# Antibody Fv variants against a helix-turn-helix transcriptional regulator

The target is a helix-turn-helix transcriptional regulator from Gammaproteobacteria.

Target sequence: MATLTTNIRFIRLPEVIRTSGLSRSQIYRLCASGHFPQSVKLGEATAAWVEAEIQQWCAAQVAARNEQEAA

Starting Fv, numbered sequentially along each chain: VH: QVQLVQSGAEVKKPGASVKVSCKASGYTFTFAPIHWVRQAPGQGLEWMGWINPLFDKTNYAQKVQGRVTMTADTSTSTAYMDLRSLRSDDTAVYYCARVNEGGTPSVWGQGTTVTVSS VL: DIVMTQTPLSLSVTPGQPASISCKSSQSLLNIDGINFLYWYLQKPGQPPQLLIYEGSNRASGVPDRFSGSGSGTDFTLKISRVEAEDVGIYYCMQLYQAPLTFGQGTKVEIK

Structure prediction before any mutation:
């Protein structure tokens, strides 16, 4: 079986909400302030997010909690 | 506690560049973006942009697009704002601010005065 | 860009009296989930800005209850029920609805 290289998976807002635990309002607010990954426009009215960036953001939140506990 | 400490005041001539530093402490630098906001003498606050060190991403205000570069050095927990081709109306106090978990700039540096005069 | 307009630009208040500041945005800051992306900051003399009110009406941690925010959509108000000497400074509204983030012109509050 050939090993695939890097894949980009786009996810839409419902899955972003499910994965991050954030509400729609929080996602757009955090995007505007730069705290959350920016969406990618896939067409005239279509916004999506790169799944890997969402996962990286989530990992950073877990690391921040762990840093707070270690302190 | 979370702190942002900025570099000292600068006096520049038109056409020059300035690079302001913002050293973060009290948190892991990559966990929150840094916003840059300036304030001309006797004027209000003007947003310049943000940098997110986690993703190495920036977003600049259109008014300064093409003249500003925001960078971050994660090894020193320091954000930088480099403004080129300075004009007299760039005279301002430049602030860095860390965004809280709710996405709002909440911890601010002490400010850096940049004076541009011939 | 969303234009934020504050009135008045200056306010002179006798200690203990109320103060009211208006902020109007050029477009609605109310998102589909009913959240107003409107924020109030106080910049005391010689200090950087500090957050007072988030999302239209919520007091930030440590902010006295004499500060209250109200309004929705395009019209917002910050009220100080009894102005104290420590409340002197310049008040700014800010929107986080969309980039670029924009501030009102500021309202300078002074004691009589």
């Amino acid at each position: 079986m050939a090993t695939l290289t890097t894949n980009i998976r786009f996810i839409r807002l419902p899955e972003v909400i499910r994965t991050s635990g954030l509400s729609r309002s929080q996602i757009y607010r955090l995007c505007a302030s730069g705290h959350f990954p920016q969406s990618v426009k896939l067409g005239e009215a279509t916004a999506a997010w790169v799944e890997a960036e969402i996962q990286q953001w989530c990992a950073a939140q877990v690391a921040a909690r762990n840093e707070q506990e270690a302190a | 506690q979370v702190q942002l400490v900025q570099s000292g005041a600068e006096v520049k001539k038109p056409g020059a560049s300035v690079k302001v530093s913002c050293k973060a402490s009290g948190y892991t630098f990559t966990f929150a973006p840094i916003h840059w906001v300036r304030q001309a003498p006797g004027q209000g606050l003007e947003w310049m942009g943000w940098i997110n060190p986690l993703f190495d991403k920036t977003n600049y205000a259109q008014k300064v697009q093409g003249r500003v570069t925001m960078t971050a050095d994660t090894s020193t927990s320091t954000a930088y704002m480099d403004l080129r081709s300075l004009r007299s109306d760039d005279t301002a106090v430049y602030y860095c601010a860390r965004v809280n978990e709710g996405g709002t700039p909440s911890v601010w540096g002490q400010g850096t005065t940049v004076t541009v005069s011939s | 860009d969303i234009v934020m307009t504050q009135t008045p630009l200056s306010l002179s208040v006798t200690p203990g009296q109320p103060a009211s500041i208006s902020c109007k945005s050029s477009q609605s800051l109310l998102n589909i989930d009913g959240i107003n992306f409107l924020y109030w900051y106080l910049q005391k003399p010689g200090q950087p800005p500090q957050l007072l009110i988030y999302e239209g009406s919520n007091r930030a941690s440590g902010v006295p209850d004499r500060f209250s925010g109200s309004g929705s959509g395009t019209d917002f108000t910050l009220k100080i029920s009894r102005v104290e000497a420590e409340d002197v400074g310049i008040y700014y509204c800010m929107q986080l609805y969309q980039a670029p983030l924009t501030f009102g012109q500021g309202t300078k509050v002074e004691i009589k």

All structures and effects on binding described here come from computer prediction rather than laboratory measurement.

Step 1. Heavy G102->K adds a long, positive side chain in CDR-H3, where the glycine backbone hydrogen bonds to target R29. The change is predicted to be harmless but brings no gain, so the starting Fv remains the parent sequence. Lysine makes the same bond, probably because a backbone contact asks little of the side chain.

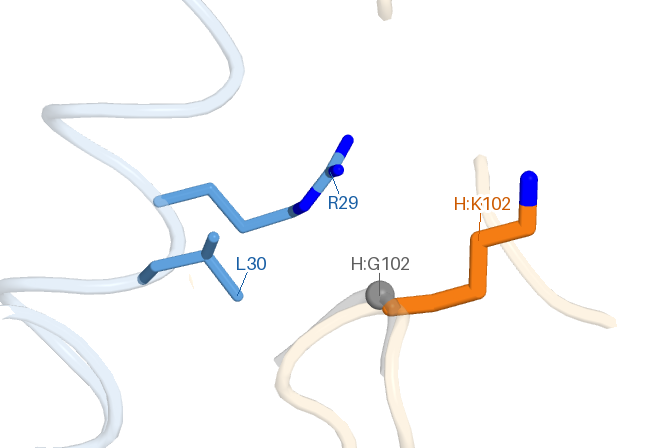
Heavy G102->K beside target R29 and L30, with the old side chain in gray, the new one in orange and target residues in blue. Only one of the repeated predictions is pictured each time, with dashes for its possible hydrogen bonds; the text follows the consensus of the predictions, so the two can differ.

Step 2. Heavy V99->A / light E55->Q shortens a valine that rests against target H35 and neutralizes a glutamate that forms a salt bridge with target R29. The variant is a poorer predicted binder and is dropped. It cannot be placed reliably on the target, so its contacts are unknown. Lost packing, lost charge pairing or both could be responsible.

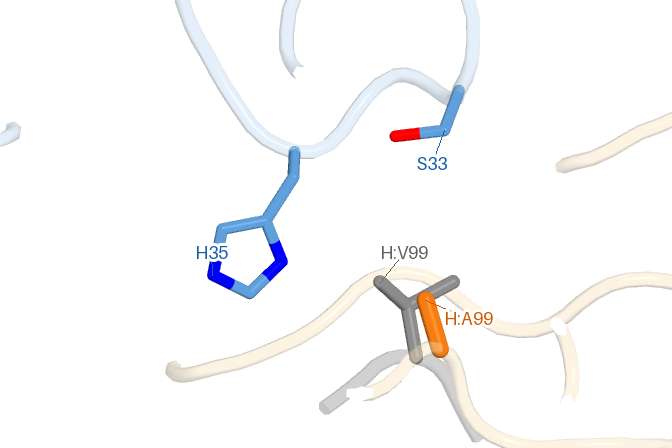
Heavy V99->A with target S33 and H35.

Step 3. Heavy F31->Y / light D33->L alters a ring lying across target A60, A63 and A64, and an aspartate that hydrogen bonds to the side chain and backbone of target S25. Together the changes are predicted to be harmful, and neither is kept. No dependable model of the complex emerges. Leucine cannot supply the aspartate's hydrogen bonds, and a hydroxyl may suit the alanine patch poorly, but these effects cannot be separated.

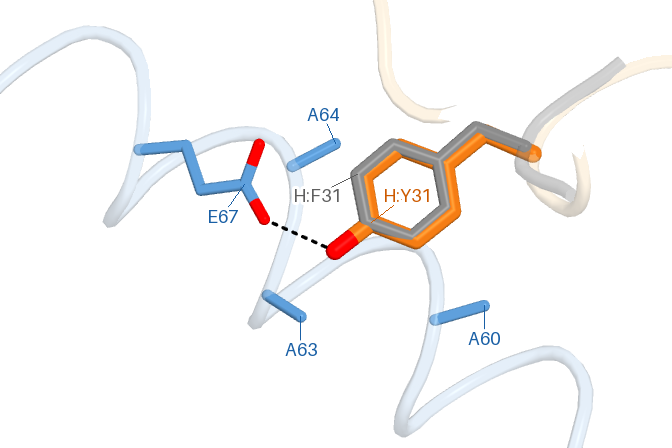
Heavy F31->Y with target A60, A63, A64 and E67.

Step 4. Light N31->D puts an acid in place of a CDR-L1 amide that hydrogen bonds to target S25. The result is a better predicted binder and becomes the parent sequence. Aspartate retains the bond and also sits snugly against the serine. With nearly the same shape as asparagine, it may benefit from being a stronger hydrogen bond acceptor and from carrying negative charge near target R29.

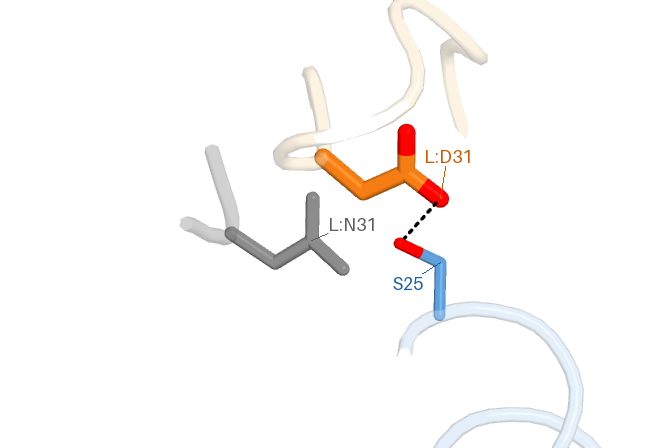
Light N31->D beside target S25.

Step 5. Light D31->Q exchanges that aspartate, bonded to and packed against target S25, for a longer, neutral residue. This is predicted to be harmful, and aspartate stays. Glutamine still touches the serine but loses the hydrogen bond, suggesting that the position needs a short side chain to place its polar group well.

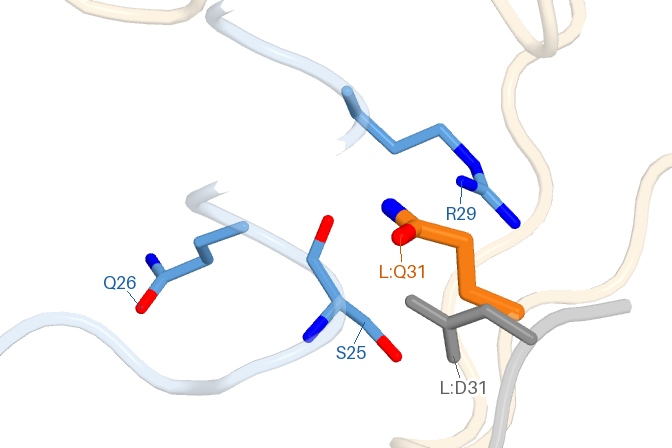
Light D31->Q with target S25, Q26 and R29.

Step 6. Light F37->N replaces a CDR-L1 ring in contact with target S25 and R29 with a small amide. The change is predicted to be helpful and is carried forward. Asparagine hydrogen bonds to target R29, and light D31 gains a salt bridge to the same arginine. Removing the ring probably lets polar partners gather around the arginine's charged tip.

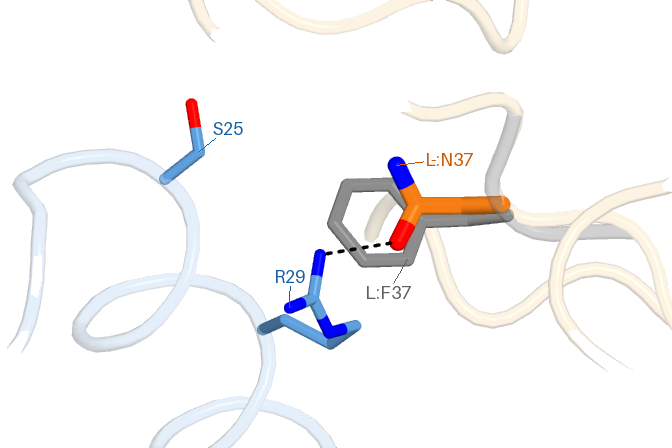
Light F37->N with target S25 and R29.

Step 7. Heavy A32->H / heavy F55->E changes an alanine that only grazes target H35 and a CDR-H2 phenylalanine nestled among target P37, E53, Q56 and W57. The pair gives a poorer predicted binder, leaving the parent sequence as it was. Histidine makes no more contact than alanine, while glutamate gives up the ring's packing and lies close to target E53. Lost nonpolar contact and repulsion between the acids are plausible causes, although neither change is tested alone.

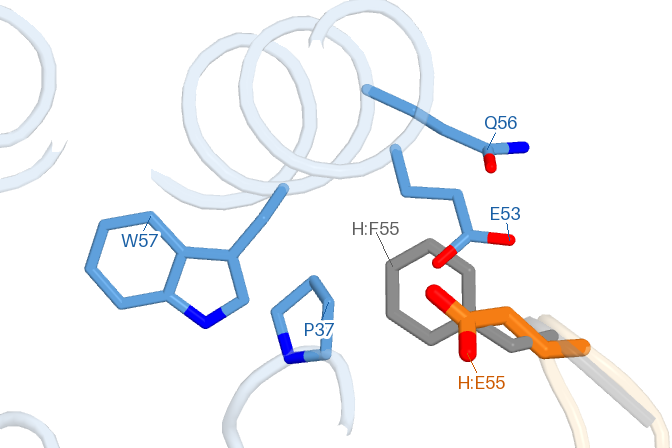
Heavy F55->E with target P37, E53, Q56 and W57.

Step 8. Light L96->D introduces an acid in CDR-L3, where leucine leans on target R29 and S33. It is predicted to be harmful and is set aside. Aspartate still meets the arginine, but forms no salt bridge and loses the serine contact. This spot seems to call for nonpolar bulk, even with a positive charge nearby.

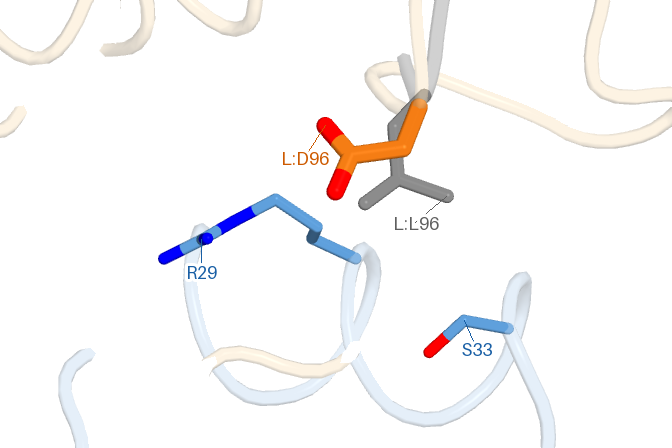
Light L96->D with target R29 and S33.

Step 9. Heavy V99->L adds one carbon to the CDR-H3 residue packed against target H35. This variant is a far poorer predicted binder, so valine is retained. Leucine hardly contacts the histidine, and the backbone hydrogen bond from heavy G103 to target S33 disappears. Light D33 and light L96 lose their packing against target S25 and R29, respectively, although light N37 gains some against that arginine. Such scattered effects suggest that leucine fits badly and shifts the surrounding interface.

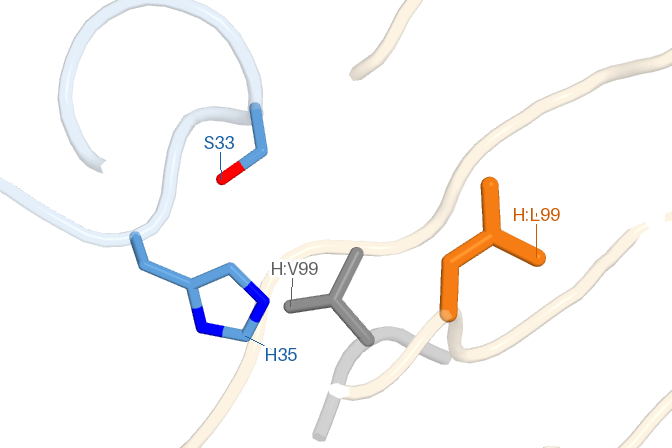
Heavy V99->L with target S33 and H35.

Step 10. Heavy P33->A / heavy E101->H replaces a proline lying against target G34 and H35, and a glutamate in marginal contact with target L30 and H35. The combination is predicted to be helpful, and both changes enter the parent sequence. Alanine keeps only the glycine contact, and the new histidine is as peripheral as the glutamate was. The contacts do not explain the gain, which cannot be assigned to either change.

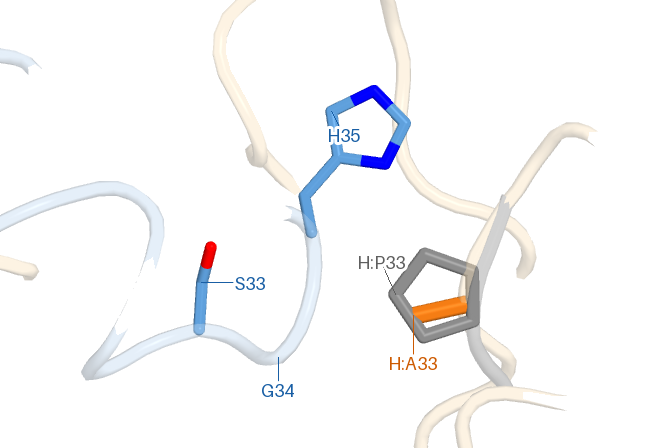
Heavy P33->A with target S33, G34 and H35.

Step 11. Light I32->S places a small hydroxyl side chain at a CDR-L1 position whose backbone hydrogen bonds to target S25. Predicted binding is essentially unchanged, and isoleucine stays. Serine preserves the backbone bond and adds a second bond to the same residue, which may do little more than replace one made with water.

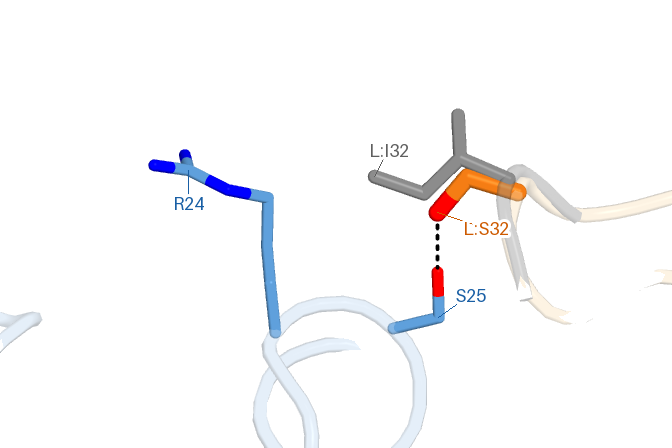
Light I32->S with target R24 and S25.

Step 12. Heavy A33->E / heavy G103->Y enlarges an alanine that touches target G34 and a glycine whose backbone hydrogen bonds to target S33. The pair is predicted to be very harmful and is discarded. The modelled binding arrangement is too uncertain to yield contacts. Both small residues approach the target closely, so crowding at either site is a reasonable explanation.

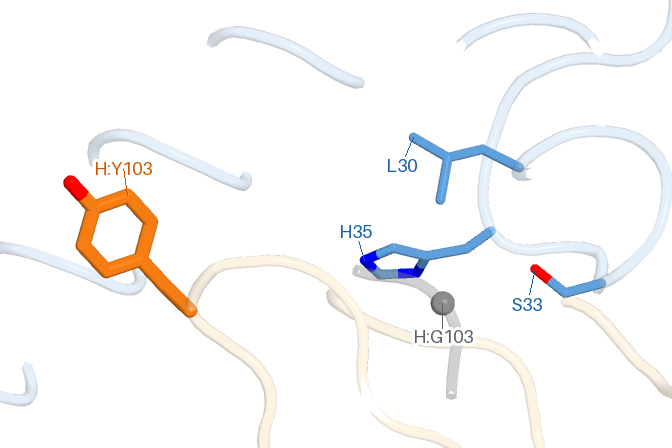
Heavy G103->Y, overlaid on the pose of the parent sequence, with target L30, S33 and H35.

Step 13. Light L96->V keeps the nonpolar character of the leucine that contacts target R29 and S33, but shortens it. Valine makes a poorer predicted binder and is not adopted. It scarcely reaches either target residue. Taken with the aspartate in step 8, this implies that the position depends on leucine's reach as well as its nonpolar surface.

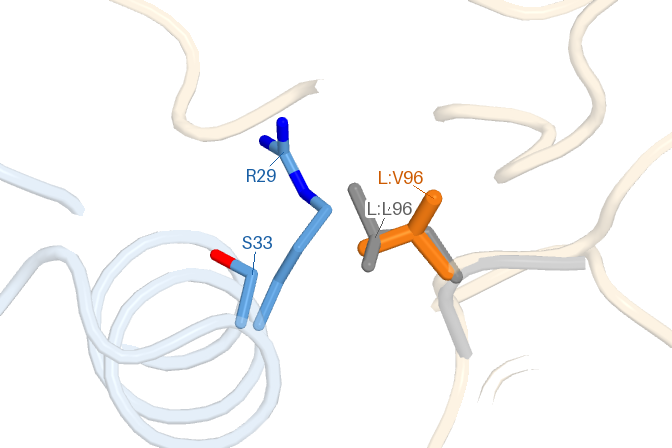
Light L96->V with target R29 and S33.

Step 14. Heavy A32->Y installs a large ring in CDR-H1, where alanine only brushes target H35. The variant is a better predicted binder and takes over as the parent sequence. Tyrosine packs against the histidine, probably filling space that alanine leaves open. The smaller histidine ring tried here in step 7 does not make this close contact.

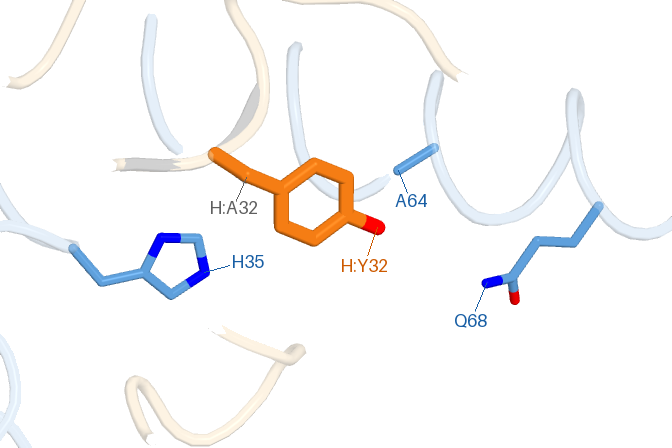
Heavy A32->Y with target H35, A64 and Q68.

Step 15. Heavy W50->M replaces a CDR-H2 tryptophan that hydrogen bonds to the backbone of target A32 and covers target S33, G34 and Q38. The change is predicted to be strongly harmful, and tryptophan is kept. Methionine retains only the glycine contact, while heavy A33 loses its packing against target G34 and heavy F55 against target Q56. Light D33 gains a bond to the backbone of target S25 and light E55 a salt bridge to target R29, evidently without compensating. The broad, rigid indole, with its hydrogen bond donor, appears to anchor this region in a way that a flexible chain cannot.

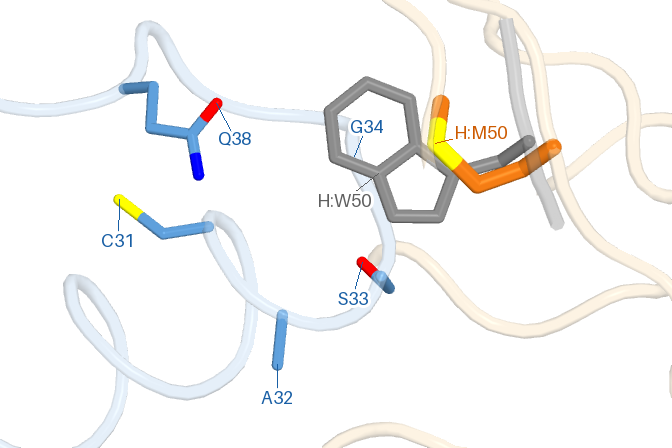
Heavy W50->M with target C31, A32, S33, G34 and Q38.

Step 16. Heavy F31->R puts a charged side chain where phenylalanine spans target A60, A63 and A64. A much poorer predicted binder results, and the parent sequence stands. Arginine touches target A60 and A64 but no longer A63. The three methyl groups form a nonpolar helix face, which probably suits a plain ring and offers nothing to offset partly burying a charge.

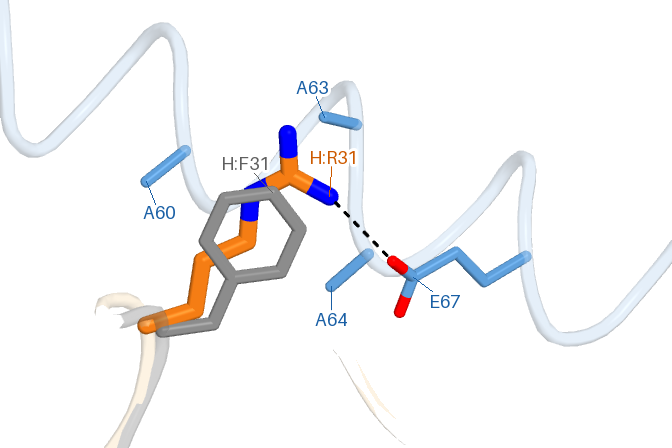
Heavy F31->R with target A60, A63, A64 and E67.

Step 17. Heavy T28->K / light D31->V alters a threonine that bonds to target E67 through both backbone and side chain, and the aspartate that touches target S25 and pairs with target R29. The two are predicted to be highly harmful together and are rejected. Despite its complementary charge, lysine makes only glancing contact with the glutamate, and valine keeps the serine contact without the salt bridge. Nearby, light D33 gains a hydrogen bond to target S25, while target R29 picks up packing from light N37 and a salt bridge from light E55. The lost polar contacts probably outweigh these gains, though each change's share is unknown.

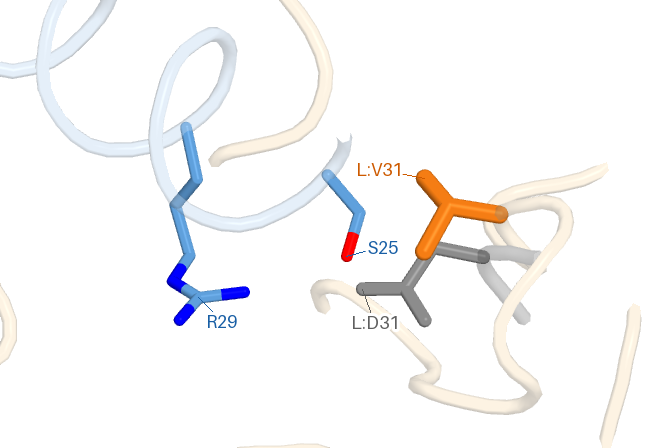
Light D31->V with target S25 and R29.

Step 18. Heavy H101->S shrinks a CDR-H3 residue that skims target L30, H35 and Q61. The change is predicted to be harmless, with no advantage, so histidine remains. Serine stays in faint contact with target L30 and H35. The ring thus seems dispensable, although removing the glutamate in step 10 may still have mattered.

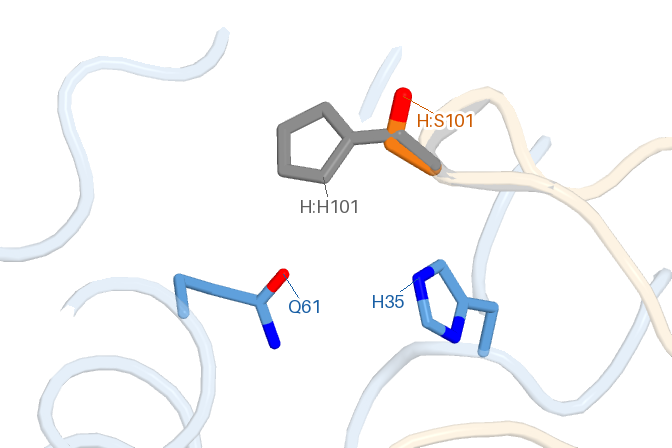
Heavy H101->S with target H35 and Q61.

The best design overall is the parent sequence reached in step 14, carrying heavy A32->Y / heavy P33->A / heavy E101->H / light N31->D / light F37->N. It is a far better predicted binder than the starting Fv, and its interface is modelled with confidence.

Final Fv: VH: QVQLVQSGAEVKKPGASVKVSCKASGYTFTFYAIHWVRQAPGQGLEWMGWINPLFDKTNYAQKVQGRVTMTADTSTSTAYMDLRSLRSDDTAVYYCARVNHGGTPSVWGQGTTVTVSS VL: DIVMTQTPLSLSVTPGQPASISCKSSQSLLDIDGINNLYWYLQKPGQPPQLLIYEGSNRASGVPDRFSGSGSGTDFTLKISRVEAEDVGIYYCMQLYQAPLTFGQGTKVEIK

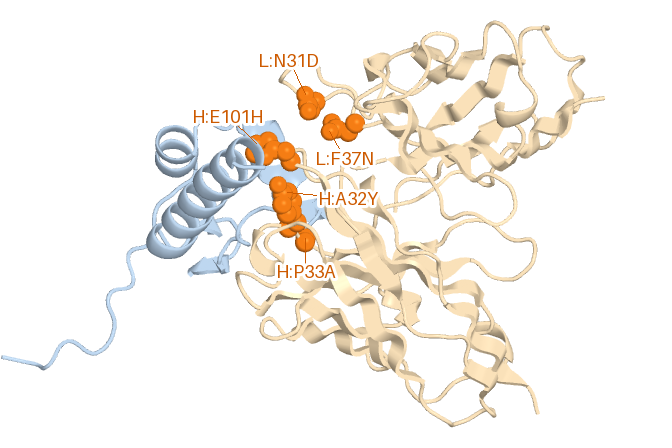
The whole final complex, with the target in pale blue, the Fv in pale orange and side chains that differ from the start as orange spheres.

Against this target, the predictions favor aromatic heavy chain residues and short polar ones in CDR-L1. Heavy F31 covers the alanine face of a target helix, heavy F55 lies by target P37 and W57, and heavy W50 and Y32 engage the stretch from target A32 to Q38. Around target S25 and R29, they favor aspartate at light 31 and asparagine at light 37, backed by a full-length leucine at light 96. Compact residues suit the close approach to target S33, G34 and H35, namely valine at heavy 99 and, on evidence from paired changes only, alanine at heavy 33 and glycine at heavy 103. The hydrogen bonds from heavy T28 to target E67 are probably worth preserving too.

The predictions argue against trading the heavy chain rings for charged or flexible side chains, enlarging the compact residues, and shortening or charging light L96. Heavy 101, heavy 102 and light 32 each tolerate the single change tried, without a predicted gain.